# Mutations in a minibinder against a Thermaceae HRDC domain-containing protein

The starting design is an 87-residue helical minibinder that sits across two patches of an HRDC domain-containing protein from Thermaceae.

Starting design: SIAEEIELAFDVLSNSDDEEDLEDAMSSAKKIAKKIAESPESKEKNLRFLRRIHRDLQRRFFSSPPGKTGLFFLLILEAKYYIVMLQ

Target: MQCQTFTLRLDHARDLEQLNEFLAQVMPIQVSSSLVMGHTPFWSVLVFYEGEPKTPSSRQISPSAEPSSSPAFEALRKWRSLKAKEEGVPPYVIATNAELQAILKSKPKTPAELGEIRGFSQAKIQKYGREILQILNQAV

The two are predicted to dock like this:
Amino acid sequence: MQCQTFTLRLDHARDLEQLNEFLAQVMPIQVSSSLVMGHTPFWSVLVFYEGEPKTPSSRQISPSAEPSSSPAFEALRKWRSLKAKEEGVPPYVIATNAELQAILKSKPKTPAELGEIRGFSQAKIQKYGREILQILNQAV
Amino acid sequence: SIAEEIELAFDVLSNSDDEEDLEDAMSSAKKIAKKIAESPESKEKNLRFLRRIHRDLQRRFFSSPPGKTGLFFLLILEAKYYIVMLQ
């Protein structure tokens, strides 16, 4: 078990970025934070962890490979966007992109088949199921 | 409800690997935490809600894979900031 300290100045995004890079490389066991007020307020953070942090000498940012878009996926995203605006909620409240992709992969024809998708709740099926199935049926 | 909205945002952060879903959930979680802190309710009620959220974020932080710990840690600090300022 090892311990590392961090000083995160408020409104200094780089301080938080460095901590986040560290947290991505280790398994934190316990974290303590304290806000220290003054002319330059900051978080004093103590991280107890397991694992070995990698030196940041060679960092590759994997380009995010977009999942292949299909006309059916774009139709579902367009529907979701309109629904989200009508209901005044973020798009993921209607359905996440992961859920839309799972719907397209399973190609459901009934509400019961929609229920077989992980994370797609019964409430979402009752609320949106018919509209989703109509879109899938129309997007050849 | 606000309680259901923030729980859904946290669930998306825990369960999705889609960058757009994660960005939307982070933005929503930050807005909700601010909304609770600035609510015209009593100070004590706002603090209780923020402390509940802070505890939930701590549980999720320690149970998350390494690629997601930073997302929850940022929200832990956000919530704690408001708790400190309201006390």
């Amino acid at each position: 078990m090892q311990c590392q300290t961090f000083t995160l100045r408020l409104d200094h995004a780089r301080d938080l970025e460095q901590l986040n890079e560290f947290l991505a490389q280790v398994m934190p066991i316990q974290v303590s934070s304290s806000l220290v007020m003054g002319h330059t307020p900051f978080w004093s953070v103590l991280v107890f962890y397991e694992g070995e942090p990698k030196t940041p000498s060679s960092r590759q940012i994997s380009p995010s490979a977009e999942p292949s878009s299909s006309p059916a996926f774009e139709a579902l995203r367009k529907w979701r966007s309109l629904k989200a605006k009508e209901e005044g909620v973020p798009p993921y409240v209607i359905a996440t992109n992961a859920e839309l992709q799972a719907i397209l992969k399973s190609k459901p024809k009934t509400p019961a088949e929609l229920g077989e998708i992980r994370g797609f709740s019964q409430a979402k099926i009752q609320k949106y199921g018919r509209e989703i199935l109509q879109i899938l049926n129309q997007a050849v | 409800s606000i309680a259901e909205e923030i729980e859904l945002a946290f669930d998306v952060l825990s369960n999705s690997d889609d960058e757009e879903d994660l960005e939307d959930a982070m933005s929503s979680a930050k807005k909700i935490a601010k909304k609770i802190a600035e609510s015209p309710e009593s100070k004590e009620k706002n603090l209780r809600f923020l402390r509940r959220i802070h505890r939930d974020l701590q549980r999720r932080f320690f149970s998350s894979p390494p690629g997601k710990t930073g997302l929850f840690f940022l929200l832990i600090l956000e919530a704690k900031y408001y708790i400190v300022m309201l006390q």

All structures and effects on binding described here are computed, not measured.

Binder helices 1 and 2 and the loop between them gather around target Y92 and N97. Helices 3 and 4 cover a largely hydrophobic patch that includes target L23, P28, V31 and W43. Each variant is built on and compared with the working design, the best so far, which is initially the starting design. Mutations are always in the binder.

## D21Y/F62H/T69M

D21 hydrogen-bonds to the backbone of target N97, F62 lies along target P28, I29 and Q30, and T69 hydrogen-bonds to the backbone of target L23. The triple change seems to hurt predicted binding badly. No reliable pose emerges, so lost hydrogen bonds cannot be told apart from crowding by larger side chains.

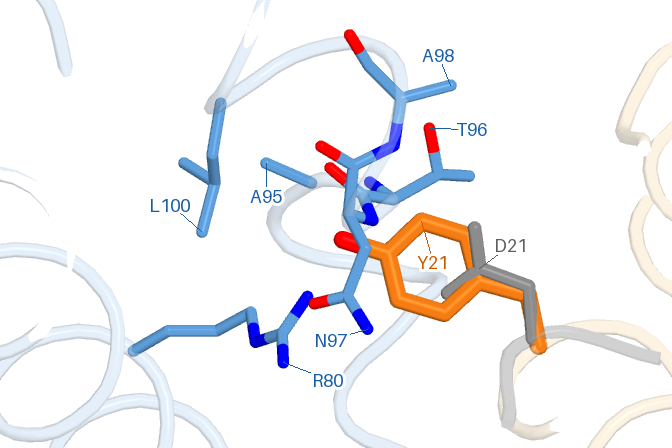
D21Y overlaid on the earlier pose near target T96, N97 and A98, with the old side chain gray, the new one orange and target residues blue. Here and below, any dashes link polar atoms that lie close in one sampled model; the text goes by what most predictions agree on, which may be fewer bonds.

## D18A/F61M/L77M

D18 hydrogen-bonds to target N97, F61 rests on target L23, P28 and V31, and L77 meets target W43. These mutations render the binder far less sticky in the prediction, and its placement becomes uncertain. Alanine cannot make the aspartate's hydrogen bond and methionine lacks phenylalanine's flat ring, so both patches may suffer.

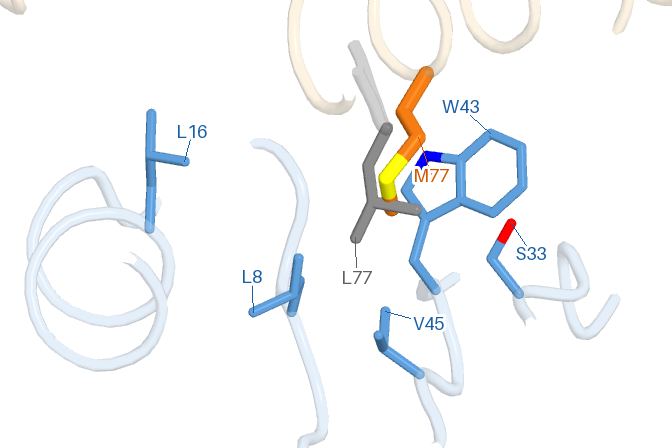
L77M among target L8, L16, S33, W43 and V45.

## V12M/F62R/K80M

V12 touches target Y92, F62 covers target P28 to Q30, and K80 hydrogen-bonds to target S33 while lying against W43. Predicted binding under these mutations is severely impaired. There is no dependable pose to inspect, though losing the lysine's amine or putting a charge beside target P28 could contribute.

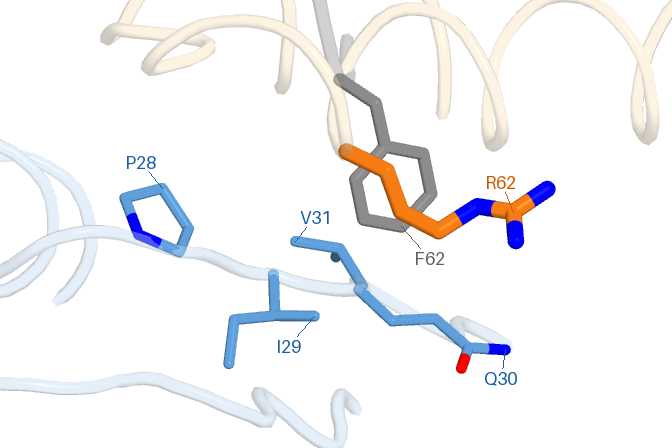
F62R beside target P28, I29, Q30 and V31.

## S28F/F61W/Y81W

S28 hydrogen-bonds to target Y92, F61 sits against target L23, P28 and V31, and Y81 touches target L35. Following these mutations, the binder is expected to bind much more weakly. It finds no convincing pose. All three side chains grow, which makes crowding a plausible cause.

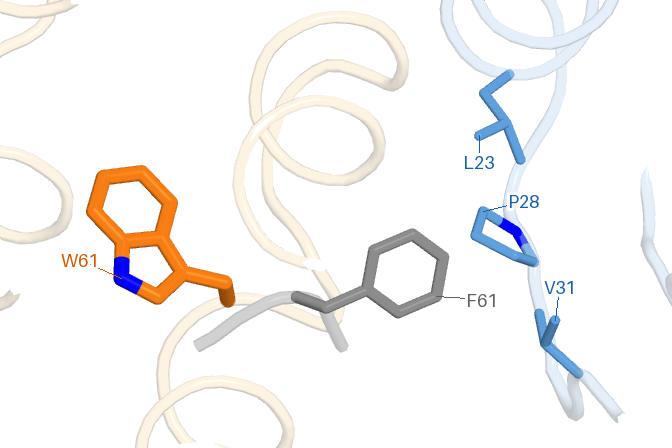
F61W overlaid on the earlier pose, with target L23, P28 and V31.

## K80H

K80 lies against target W43 and hydrogen-bonds to both the backbone and side chain of target S33. On its own, K80H greatly weakens modelled binding and leaves the pose unresolved. Histidine probably lacks the length and flexibility to run past the tryptophan and reach the strand.

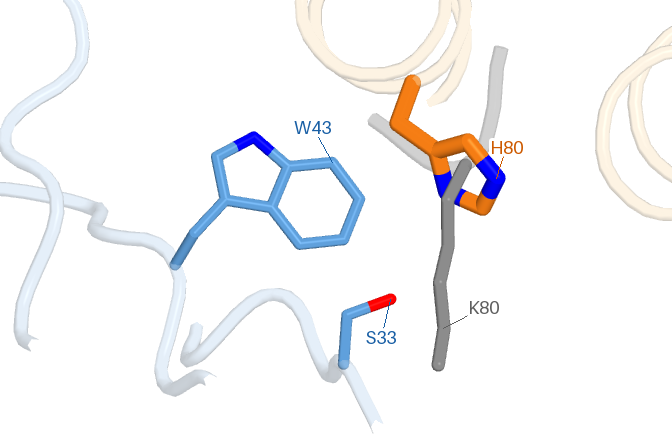
K80H next to target S33 and W43.

## T69R

T69, on helix 4, hydrogen-bonds to the backbone of target L23 and touches P28. The mutant looks like an improvement in predicted binding and becomes the working design.

R69 bonds to the backbones of both target L23 and V26 and rests against L23 and P28. Arginine likely suits the site because its tip can donate to several carbonyls while its stem covers nonpolar surface. Elsewhere, binder V12 and D21 gain contacts with target T96 and A98, and binder K80 loses its bond to the target S33 side chain.

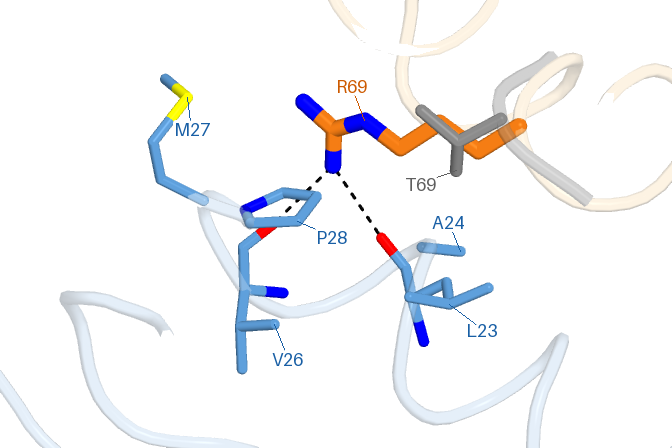
T69R with target L23, A24, V26, M27 and P28.

## S16E

S16, in the loop after helix 1, only grazes target A98. The change seems to help predicted binding and is carried forward. E16 settles against target T96, while the newly gained contacts of binder V12 and D21 disappear. Longer reach may help, but this exchange of contacts does not clearly explain the gain.

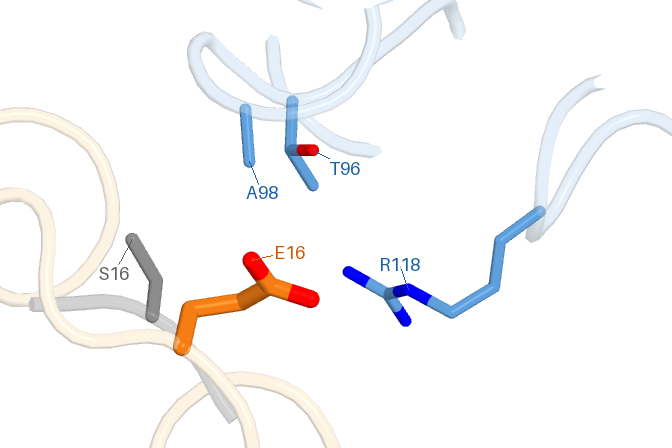
S16E near target T96, A98 and R118.

## F73Y

F73 nestles among target L16, L19, L23, V31 and V45. F73Y leaves the modelled binder about as sticky as before, and the working design keeps phenylalanine. Tyrosine retains all these contacts except target L16, and binder K80 regains its bond to the target S33 side chain. The shared aromatic ring appears to do the work.

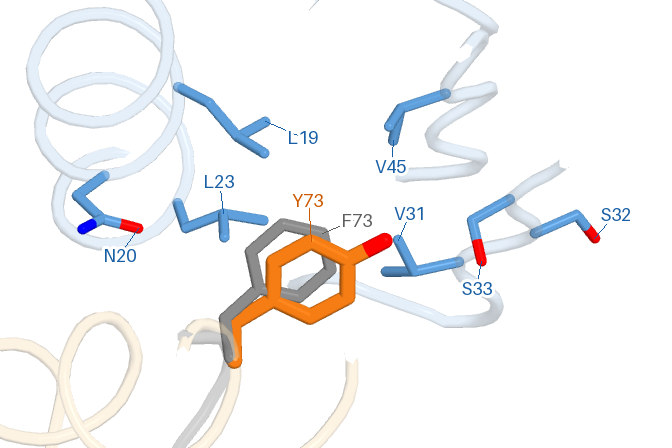
F73Y among target L19, L23, V31 and V45.

## R69V

R69 bridges the backbones of target L23 and V26. Computed binding under R69V is sharply impaired, and no trustworthy pose remains. The likely reason is that valine's short, branched side chain offers neither the reach nor the hydrogen-bond donors.

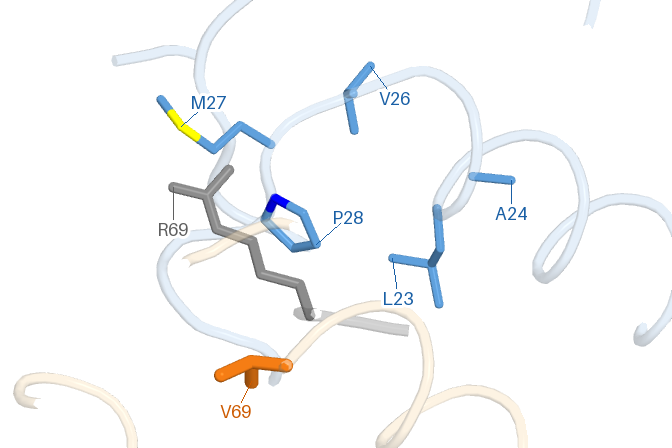
R69V beside target L23, V26 and P28.

## E16R/D24S/L74T

E16 touches target T96, D24 touches target Y92, and L74 touches target L16. Following these mutations, the binder is predicted to bind more strongly, and all three enter the working design.

R16 only skims target T96, A98 and E99, and S24 stays against target Y92. T74 keeps the contact with target L16 and adds a hydrogen bond to target N20, which also bonds to the backbone of binder G70. A small polar side chain may let helix 4 engage that asparagine, but no variant isolates its contribution.

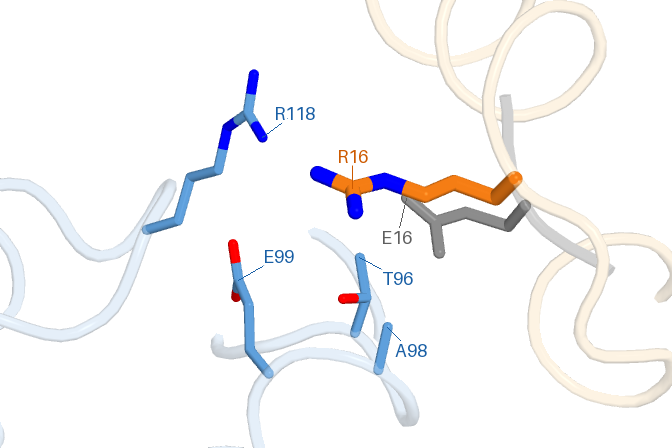
E16R near target T96, A98, E99 and R118.

## A25T/L77M/Y81R

A25 sits against target Y92, L77 against target W43, and Y81 against target L10, L35 and W43. Together, the mutations greatly weaken predicted binding.

M77 touches target S33 and W43, but T25 has no stable partner and R81 only brushes W43. Binder D18 and E20 also lose their hydrogen bonds to target N97. Lost aromatic packing at position 81 and extra bulk at position 25 are both plausible causes.

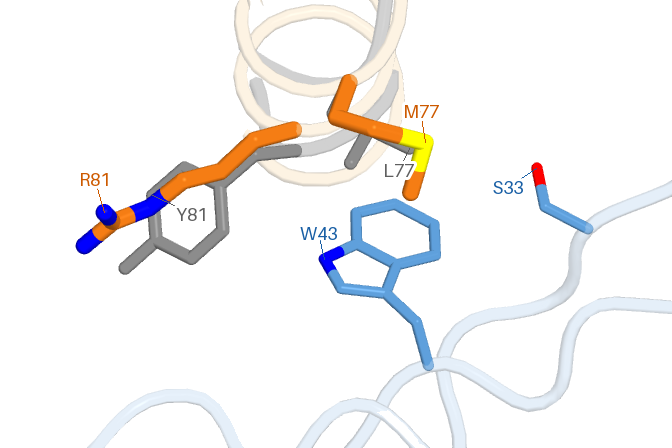
L77M and Y81R with target S33 and W43, the earlier binder overlaid on the new pose.

## A9S/E20Q/R69T

A9 lightly touches target Y92, E20 forms salt bridges with target R77 and R80 and bonds to N97, and R69 holds the backbones of target L23 and V26. This mutant looks like a large step backward in predicted binding.

The pose shifts, S9 and Q20 make no lasting contact, and T69 scarcely reaches target L23 and A24. Binder L8 and D21 lose contacts too. Undoing the helpful T69R probably contributes, perhaps along with removal of the charge at position 20.

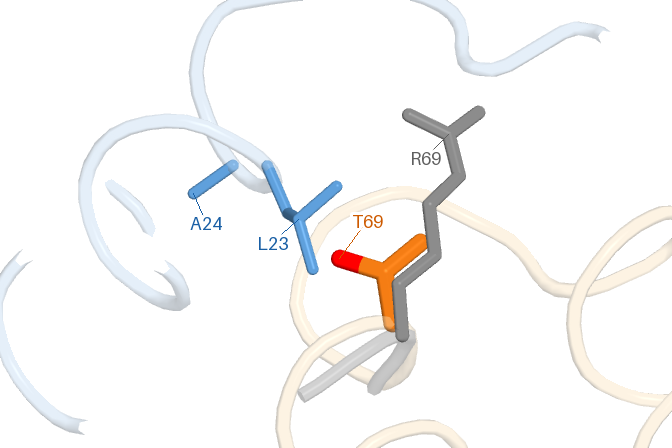
R69T near target L23 and A24, the earlier binder overlaid on the new pose.

## R69M

R69 combines packing against target L23 and P28 with its backbone hydrogen bonds. The R69M change seems to hurt badly in the prediction. M69 keeps only target P28, and binder S24 parts from target Y92. Methionine is long and flexible too, so the result suggests that arginine's polar tip is what matters.

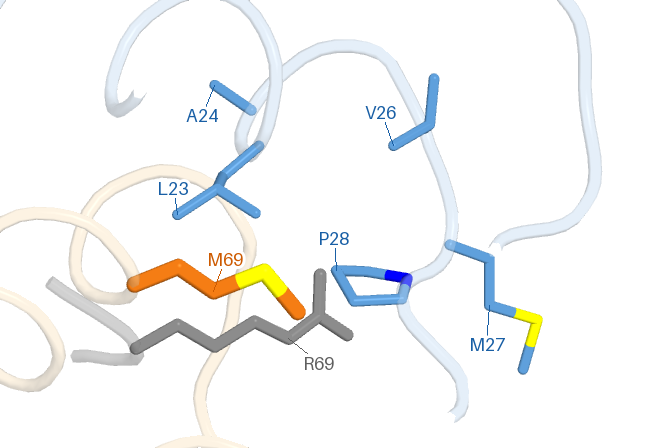
R69M beside target L23, V26 and P28.

## F61W

F61, on helix 3, fits against target L23, P28 and V31. F61W renders the modelled binder far less sticky. W61 keeps target P28 and V31 but loses L23, and neighbouring binder F62 comes away from target P28, I29 and Q30. The larger ring probably disrupts the fit of both aromatic residues.

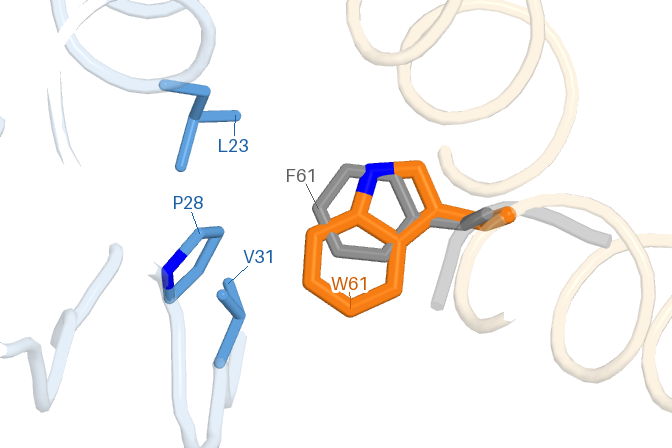
F61W against target L23, P28 and V31.

## D21E

D21 lies against target T96 and N97 and bonds to the N97 backbone. Predicted binding under D21E is roughly preserved, and the working design stays as it is. Yet the pose shifts, E21 has no consistent contact, binder L8 and V12 leave target Y92, and binder D18 loses its bond to target N97. The contacts do not explain why this costs so little.

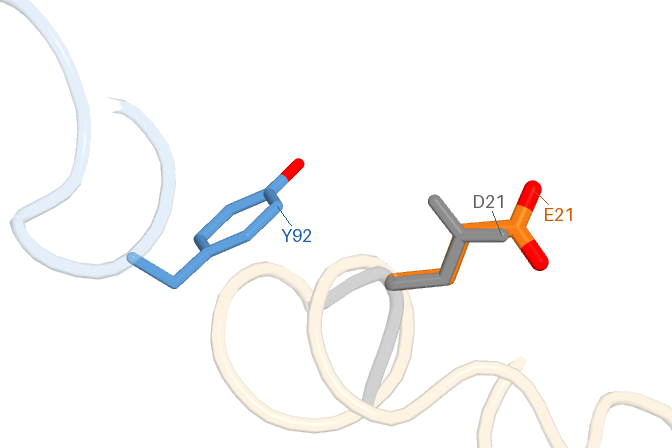
D21E with target Y92, the earlier binder overlaid on the new pose.

## D18M

D18, in the loop before helix 2, touches and hydrogen-bonds to target N97. Following D18M, the binder is expected to bind much more weakly.

M18 finds no steady partner and the pose moves. Binder L8 and V12 leave target Y92, and binder E20 loses its salt bridge to target R77. The aspartate may anchor this loop, although D21E also disturbs the patch without a similar penalty.

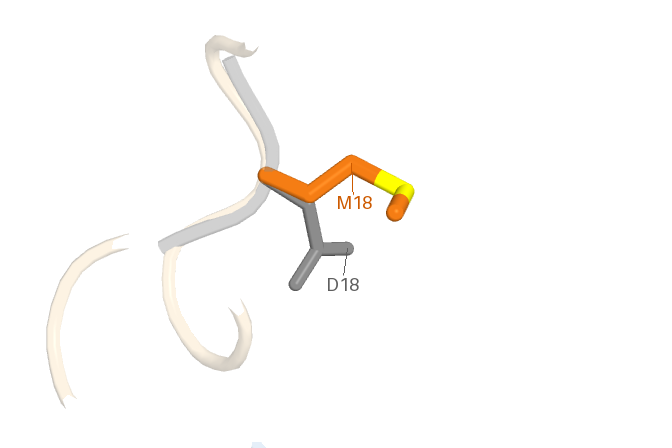
D18M with the earlier binder overlaid on the new pose and no target residue near enough to draw.

## E20D/F62Y/V84K

E20 pairs with target R77 and R80 and bonds to N97, F62 covers target P28 to Q30, and V84 touches target L35. These mutations leave predicted binding about as it is and are not kept.

D20 loses the salt bridges and only grazes target N97. Y62 touches target Q30 and bonds to the V31 backbone, while K84 still meets target L35. Binder A25 and Y81 lose contact with target Y92 and W43, respectively. The new hydrogen bond may offset the losses, or the salt bridges may contribute little.

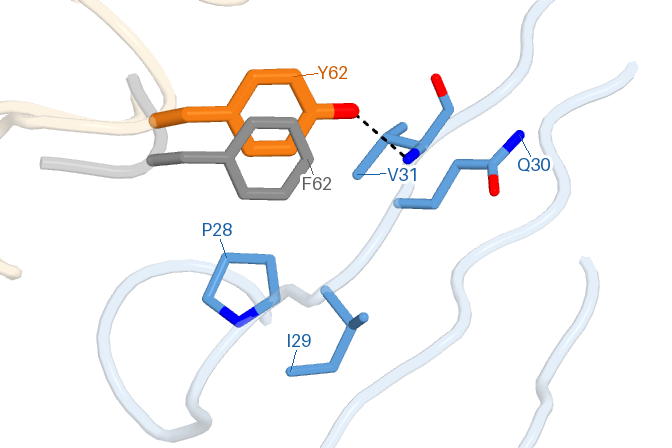
F62Y beside target P28, I29, Q30 and V31.

## S16R/D24S/T69R/L74T

The best design overall carries these four mutations. It ranks far above the starting design in predicted binding, and its interface is modelled with confidence.

Final design: SIAEEIELAFDVLSNRDDEEDLESAMSSAKKIAKKIAESPESKEKNLRFLRRIHRDLQRRFFSSPPGKRGLFFTLILEAKYYIVMLQ

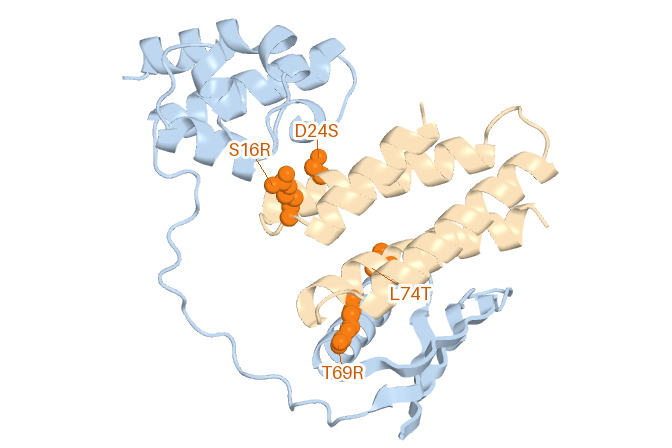
The whole final complex, with the target pale blue, the binder pale orange and side chains that differ from the start as orange spheres.

## What this target wants from a binder

The predictions favor a hydrophobic face on helices 3 and 4, edged with long hydrogen-bond donors that reach the target backbone. Single mutations give the clearest support to binder R69 at target L23 and V26, binder K80 at target S33 and W43, and binder F61 at target L23, P28 and V31. Position 73 accepts phenylalanine or tyrosine. Threonine at 74, facing target N20, is favored as part of a set with binder R16 and S24.

At the other patch, the predictions favor aspartate at binder position 18, facing target N97. The best design surrounds target Y92 with aliphatic L8 and V12 and small S24, A25 and S28. The acidic residues at binder positions 20 and 21 appear less exacting in length.

The substitutions predicted to be worth avoiding are valine, methionine or threonine at 69, histidine at 80, tryptophan at 61 and methionine at 18. Larger residues at 25 or 28 and replacements for binder L77 or Y81 appear only in unfavorable combinations, so their individual costs remain uncertain.